A binder at this site has to cover a largely greasy, helical surface while also accommodating the lysines and arginine around it. The nonpolar groups need to be buried without leaving a charge stranded. The target is the TATA-binding protein-associated factor 172-like protein from Euteleostomi, possibly just one domain of it, and the binder is a 72-residue minibinder. Every structure and binding effect here comes from computation, not measurement.

Target sequence: MNETGVHKTVDVLLKLLTQEQWEVRHGGLLGIKYALAVRQDVINTLLPKVLTRIIEGLQDLDDDVRAVAAASLVPVVESLVYLQTQKVNIFAFFSYRAFYICCVAC

Starting binder: GKMEIIIEIIKLLKKINPKDAAIFDELEKLLKENPGDEEVMENVVAILQGIKNEVKKPPKELEELFEKAKKA

In silico complex, binder last:
């Protein structure tokens, strides 16, 4: 029973990210942005599912999709350390996290 | 009930922002496939609230529906 309501919701939104129409990919990332923003309490459990797709969105052909993918990373900054399967970049994340939190929270 | 109120919120948001209809359709489908799941309903309401907060002039009806959904 590791499927919670927020995971069901995110799974639905992830399906939109692989569609041909840019409007659909944009909507999926917009939903993911808000899901991450409003459920920061469980963001650690969501990031393994969404982070690769967000990074792919940063490379989308459409400018609006790239913009919303970038916006969805704002709630992610604090949790990037959890998603490193590679252990070597923790100090870079501390510097990045401190800057991002200062800019967003203020 | 609460799900019916959330579906009305979705209808209004689709009228306001039709280019994002796909997210609203998938959220509606999720609600209908998971009736009685309070966490799904709460998560959907929270996402819709976030989207509503980016609308420049939300209609009064939309604000009233969110208040109703919180009470239900």
């Amino acid at each position: 029973m590791n499927e919670t309501g927020v995971h069901k919701t995110v799974d639905v939104l992830l399906k939109l990210l692989t569609q041909e129409q840019w409007e659909v990919r944009h909507g999926g990332l917009l939903g993911i942005k808000y899901a991450l923003a409003v459920r920061q309490d469980v963001i650690n459990t969501l990031l393994p599912k969404v982070l690769t797709r967000i990074i792919e969105g940063l490379q989308d052909l459409d400018d609006d999709v790239r913009a919303v993918a970038a916006a969805s990373l704002v709630p992610v900054v604090e949790s990037l350390v959890y998603l490193q399967t590679q252990k070597v970049n923790i100090f870079a994340f501390f510097s990045y996290r401190a800057f991002y939190i200062c800019c967003v929270a203020c | 009930g609460k799900m019916e109120i959330i579906i009305e919120i979705i209808k209004l948001l689709k009228k306001i922002n039709p280019k994002d209809a796909a997210i609203f359709d998938e959220l509606e489908k999720l609600l209908k496939e998971n009736p009685g799941d309070e966490e799904v309903m709460e998560n959907v309401v929270a996402i819709l609230q976030g989207i509503k907060n980016e609308v420049k002039k939300p209609p009064k009806e939309l604000e009233e529906l969110f208040e109703k959904a919180k009470k239900a």

The binder meets the target through its second and third helices and nearby loops. Each candidate is compared with the working design, the best one so far, and its replacements are discarded unless I say they are kept.

The first candidate is E26Y, in the binder's second helix, where Glu26 lies against target Val12 and Leu16. Computed binding goes down. The tyrosine keeps those neighbors and also reaches target Lys15, so the contacts alone don't explain the loss.

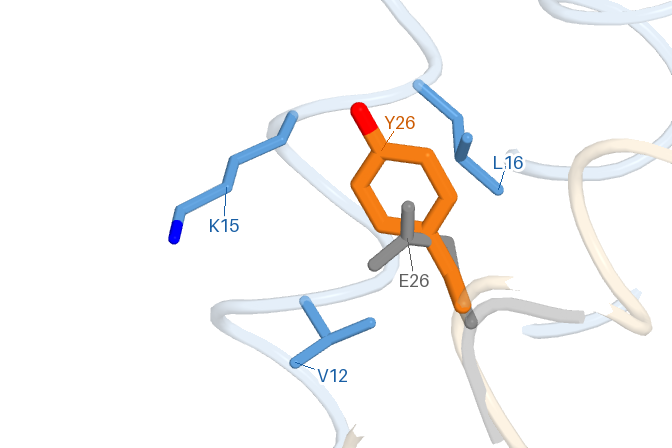
E26Y beside target Val12, Lys15 and Leu16, with the old side chain in gray, the new one in orange and target residues in blue. These views use one predicted model apiece and draw its polar contacts as dashes; the description keeps to bonds found in a majority of the models.

I51P replaces a third-helix isoleucine that rests on target Tyr34. The predicted effect is negative. Proline still touches that ring, but binder Ile47 loses it and binder Glu39 loses its salt bridge to target Arg39. Proline cannot donate a backbone hydrogen bond, so it probably distorts the helix.

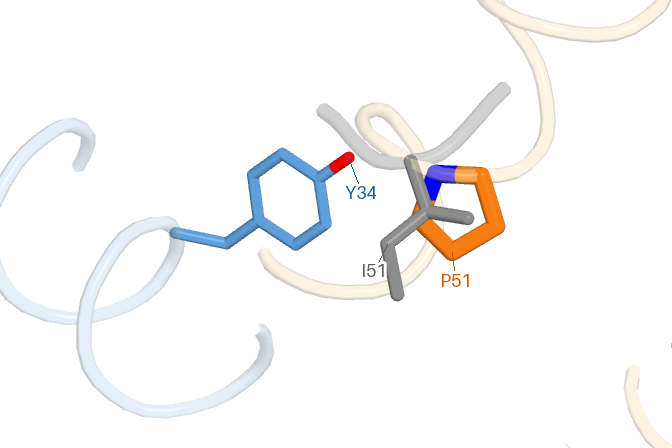
I51P with target Tyr34.

Next come I23E, L27F and I47V together. Binder Ile23 sits on target Leu13 and Gly27, binder Leu27 grazes target Thr9 and Leu13, and binder Ile47 meets target Tyr34 and Ala35. Computed binding falls sharply, and no reliable complex emerges. Burying a carboxylate at position 23 is a plausible cause, though the replacements can't be separated.

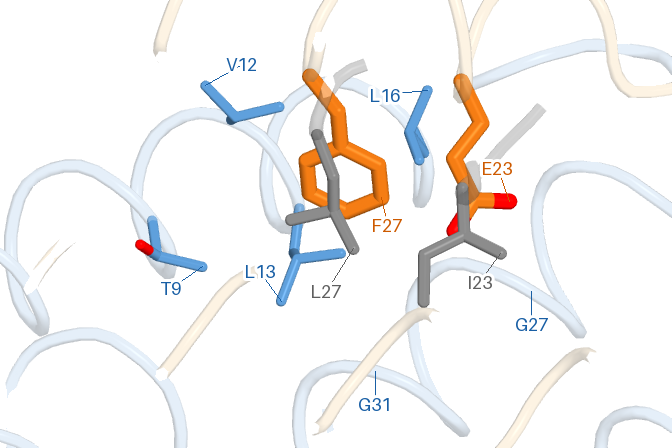
I23E and L27F near target Thr9, Leu13 and Gly27.

L30R changes the second-helix leucine that covers target Lys8, Thr9 and Val12. This candidate is predicted to bind much more weakly. There is no trustworthy pose to inspect, but trading nonpolar packing for a positive charge near target Lys8 is likely to be costly.

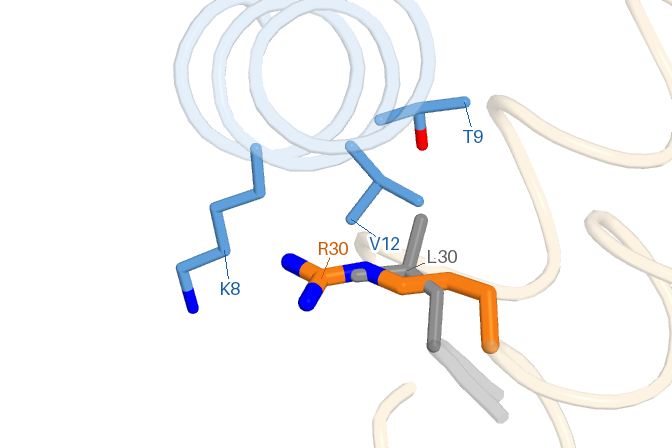
L30R with target Lys8, Thr9 and Val12.

E39Q, I51K and E54Q all fall in the third helix. Binder Glu39 touches target Thr4, hydrogen-bonds to the backbone of target Gly5 and pairs with target Arg39. Binder Ile51 and Glu54 flank target Tyr34, with the glutamate also pairing with target Lys33. The predicted effect is strongly negative, and the binder's placement becomes uncertain. Removing acids and adding a lysine probably suits this cationic rim poorly.

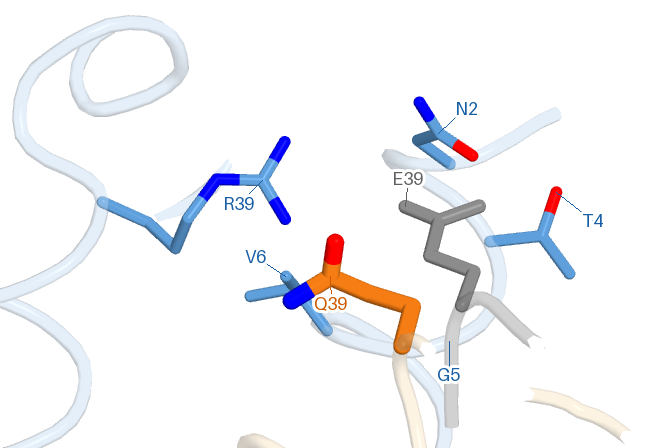
E39Q near target Thr4, Gly5 and Arg39.

Another candidate combines A22G, L30M and E39I. Binder Ala22 touches target Val24, binder Leu30 covers target Val12 and its neighbors, and binder Glu39 pairs with target Arg39. Computed binding drops steeply, leaving no dependable pose. Isoleucine cannot form a salt bridge and glycine tends to loosen a helix, so there is more than one suspect.

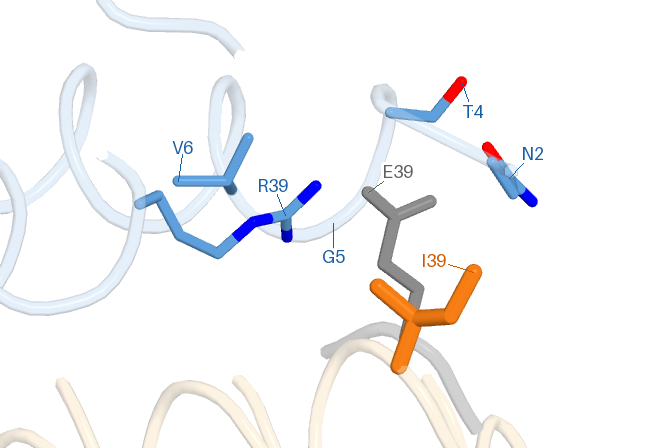
E39I near target Gly5, Val6 and Arg39.

E26L puts leucine in place of the binder glutamate lying on target Val12 and Leu16. The prediction is for much weaker binding, with no well-defined complex. Given the tyrosine result too, this position may need a polar tip despite its greasy neighbors.

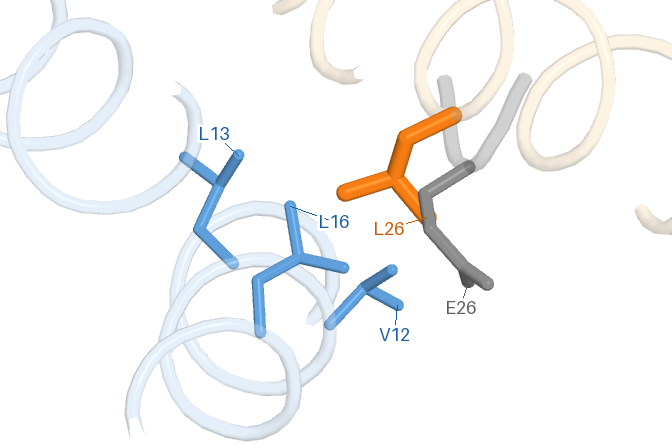
E26L with target Val12, Leu13 and Leu16.

E54D shortens the third-helix acid that pairs with target Lys33 and both packs against and hydrogen-bonds to target Tyr34. Computed binding is essentially unchanged, and the working design stays. Aspartate retains only the hydrogen bond, while binder Glu39 picks up the backbone of target Val6. The salt bridge to Lys33 therefore seems dispensable.

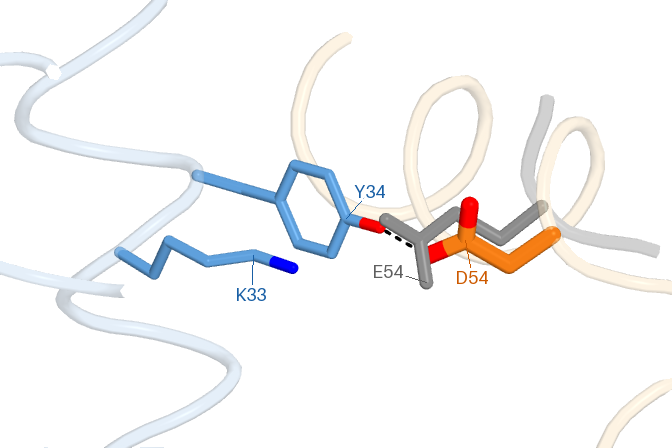
E54D with target Lys33 and Tyr34.

K19Y and D20E, in a binder loop, arrive with V40N in the third helix. Binder Lys19 brushes target Trp22, Glu23 and His26, binder Asp20 hydrogen-bonds to that histidine, and binder Val40 rests on target Gly5. The candidate is predicted to bind more weakly. The new tyrosine meets target Glu23, and the glutamate adds a bond to the backbone of target Gly27. However, the asparagine leaves target Gly5, as does binder Glu39's packing, and binder Asp37 loses its salt bridge to target Lys8. Those losses may outweigh the loop's gains.

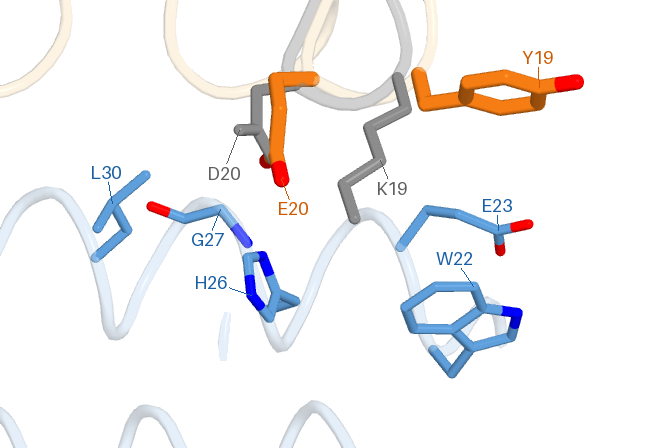
D20E and K19Y near target Trp22, Glu23, His26 and Gly27.

Now take E26Q, D37S and E39D. Binder Glu26 lies on target Val12 and Leu16, while binder Asp37 and Glu39 pair with target Lys8 and Arg39, respectively. The predicted effect is neutral, so nothing is kept. Glutamine preserves the packing, serine makes no lasting contact, and aspartate holds target Gly5 and Arg39. A flat result like this can hide opposing effects.

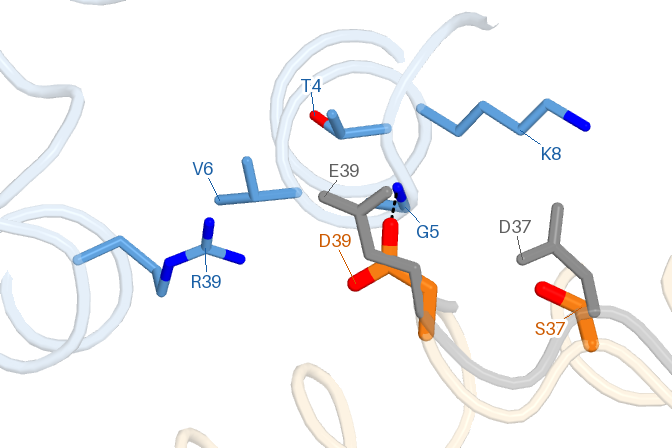
E39D and D37S near target Gly5, Lys8 and Arg39.

E39D alone shortens the binder acid that spans target Thr4, Gly5 and Arg39. Computed binding goes up, and this becomes the working design. Aspartate gives up Thr4 but keeps the Gly5 contacts and the Arg39 salt bridge, perhaps with less flexibility to lose in this setting. By implication, E26Q and D37S together offset that gain in the previous candidate.

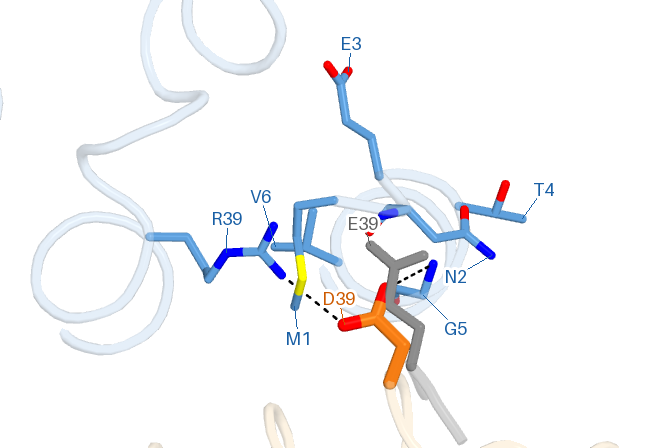
E39D with target Thr4, Gly5, Val6 and Arg39.

I47N swaps the third-helix isoleucine on target Tyr34 and Ala35 for an amide. Weaker binding is predicted. Asparagine touches target Gly31 instead, and binder Asp20 loses its bond to target His26. A short polar group probably fills this nonpolar spot poorly, letting the binder shift.

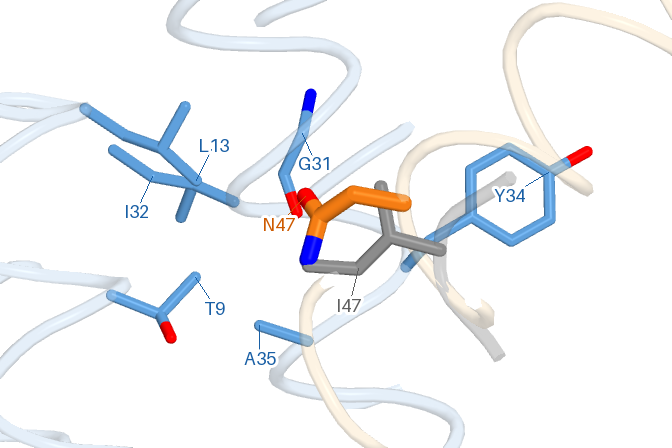
I47N with target Gly31, Tyr34 and Ala35.

N34L changes a binder loop asparagine that hydrogen-bonds to target Lys8. The predicted effect is large and negative. Leucine still touches the lysine but cannot accept its hydrogen bond. Binder Asp37 also loses that lysine, and binder Asp20 and Ile51 lose target His26 and Tyr34. The asparagine may help position the whole interface.

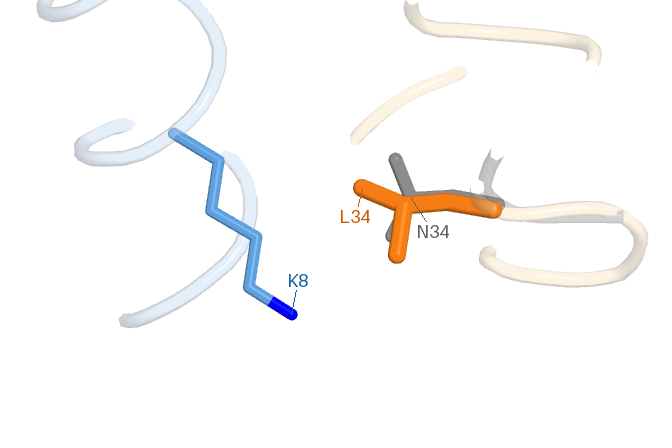
N34L with target Lys8.

A46K lengthens a third-helix alanine that touches target Val38. Computed binding declines. Lysine keeps that contact but brings its charge close to target Arg39, making repulsion the likely reason.

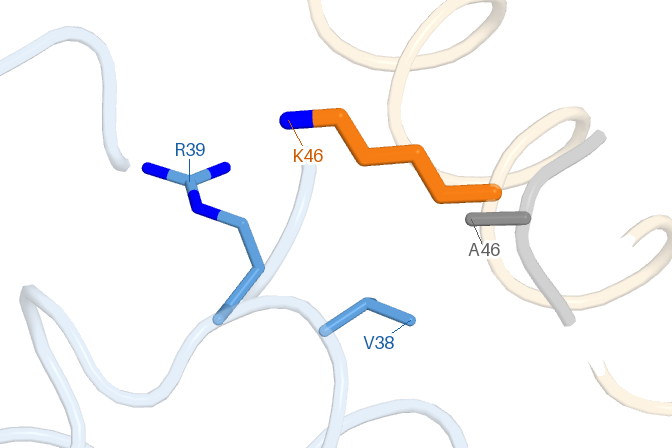
A46K with target Val38 and Arg39.

I23L moves the branch point of the second-helix side chain resting on target Leu13 and Gly27. This candidate is predicted to bind more tightly and takes over as the working design. Leucine leaves Leu13 and spreads over target Gly27, Leu30 and Gly31, although binder Glu54 stops packing on target Tyr34. Glycines leave a hollow on a helix face, and leucine's shape probably fills this one better.

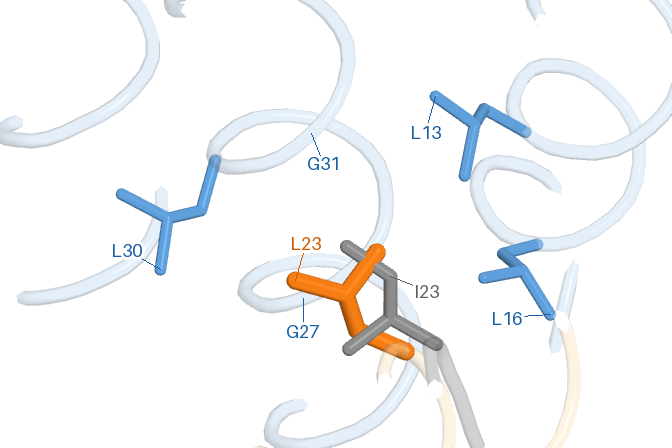
I23L with target Leu13, Gly27, Leu30 and Gly31.

L23I, E26A and D39N are tried together. Binder Leu23 fills that hollow, binder Glu26 lies on target Val12 and Leu16, and binder Asp39 pairs with target Arg39. Computed binding goes down a long way. Isoleucine returns to its old contacts, alanine loses Val12, and asparagine offers Arg39 a hydrogen bond without a charge. Binder Lys19 and Asp20 also lose contacts with the target, so the cost may well be shared.

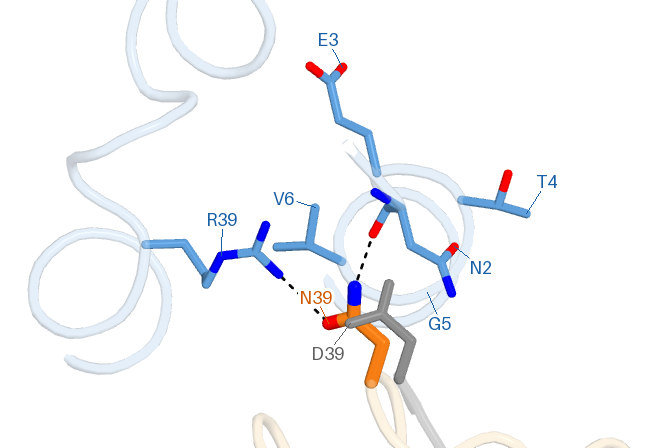
D39N near target Asn2, Gly5 and Arg39.

The next combination is A22G, E26M and I47V. Binder Ala22 contacts target Val24, binder Glu26 contacts target Val12 and Leu16, and binder Ile47 contacts target Tyr34 and Ala35. The predicted effect is negative. Methionine and valine keep the same partners, while glycine loses Val24. That lost contact could matter, as could the missing polar tip or the smaller side chain at position 47.

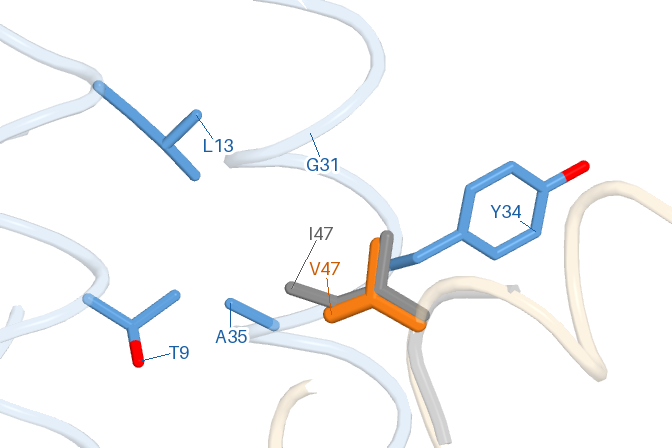
I47V with target Gly31, Tyr34 and Ala35.

D39L, V40G and E54W alter both ends of the third helix's contact face. Binder Asp39 holds target Gly5 and Arg39, binder Val40 rests on that glycine, and binder Glu54 hydrogen-bonds to target Tyr34. Far weaker binding is predicted, and the complex cannot be modelled reliably. Stripping acids and packing at once probably removes too much.

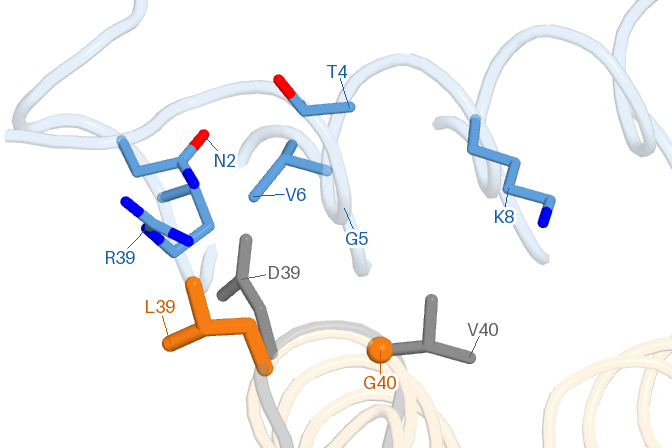
D39L and V40G near target Gly5, Val6 and Arg39.

D39E, V40I and A46G also sit in the third helix, where binder Asp39 holds target Gly5 and Arg39, binder Val40 touches target Gly5, and binder Ala46 touches target Val38. Computed binding rises, and all three are kept. Glutamate retains the salt bridge and bonds to the backbone of both Gly5 and Val6 on the target, isoleucine stays on Gly5, and glycine only skims Val38. Binder Glu54 regains its packing on target Tyr34, while binder Asp37 loses target Lys8. The helix may settle differently, but no single replacement can take the credit. Since aspartate did better earlier, the preferred acid may depend on its surroundings.

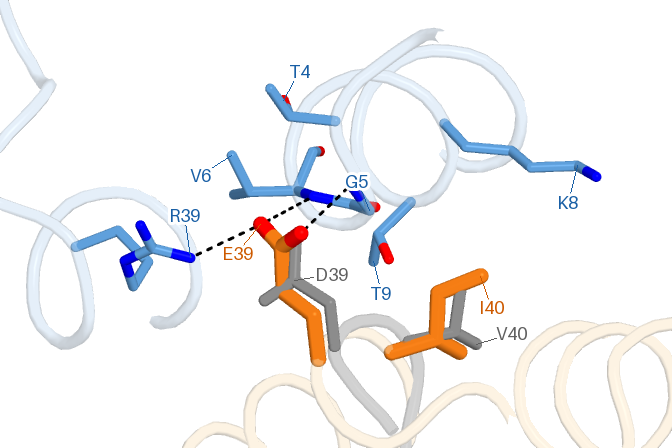
D39E and V40I near target Gly5, Val6 and Arg39.

That candidate is the best overall. It differs from the start by I23L, V40I and A46G, has a confidently modelled interface, and is predicted to bind much more tightly than the starting binder.

Final binder: GKMEIIIEIIKLLKKINPKDAALFDELEKLLKENPGDEEIMENVVGILQGIKNEVKKPPKELEELFEKAKKA

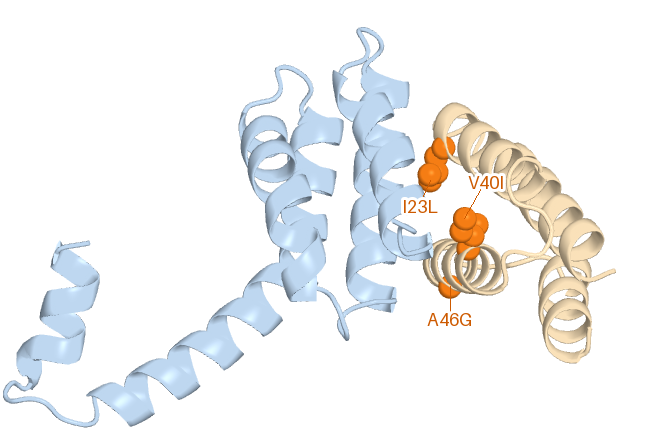
The whole final complex, with the target in pale blue, the binder in pale orange and side chains that differ from the start as orange spheres.

For this target, the predictions favor an aliphatic center with polar anchors around it. The center is binder Leu23 over target Gly27, Leu30 and Gly31, binder Leu30 over target Lys8, Thr9 and Val12, and binder Ile47 and Ile51 against target Tyr34. Evidence from combined replacements also points to a branched nonpolar residue at binder position 40, on target Gly5.

At the edges, the predictions favor an acid at binder position 39 for target Arg39 and the nearby backbone, and asparagine at binder position 34 for target Lys8. Binder position 26 does best with a polar tip, position 46 with a small residue, and position 54 accepts either acid beside target Tyr34. Binder Asp20 and Asn43 bond to target His26 and Arg39 in the final model, though neither is tested alone. The predictions argue against positive charges near target Lys8 or Arg39, polar groups in the nonpolar center, proline in the third helix, and greasy replacements at binder positions 26 and 34.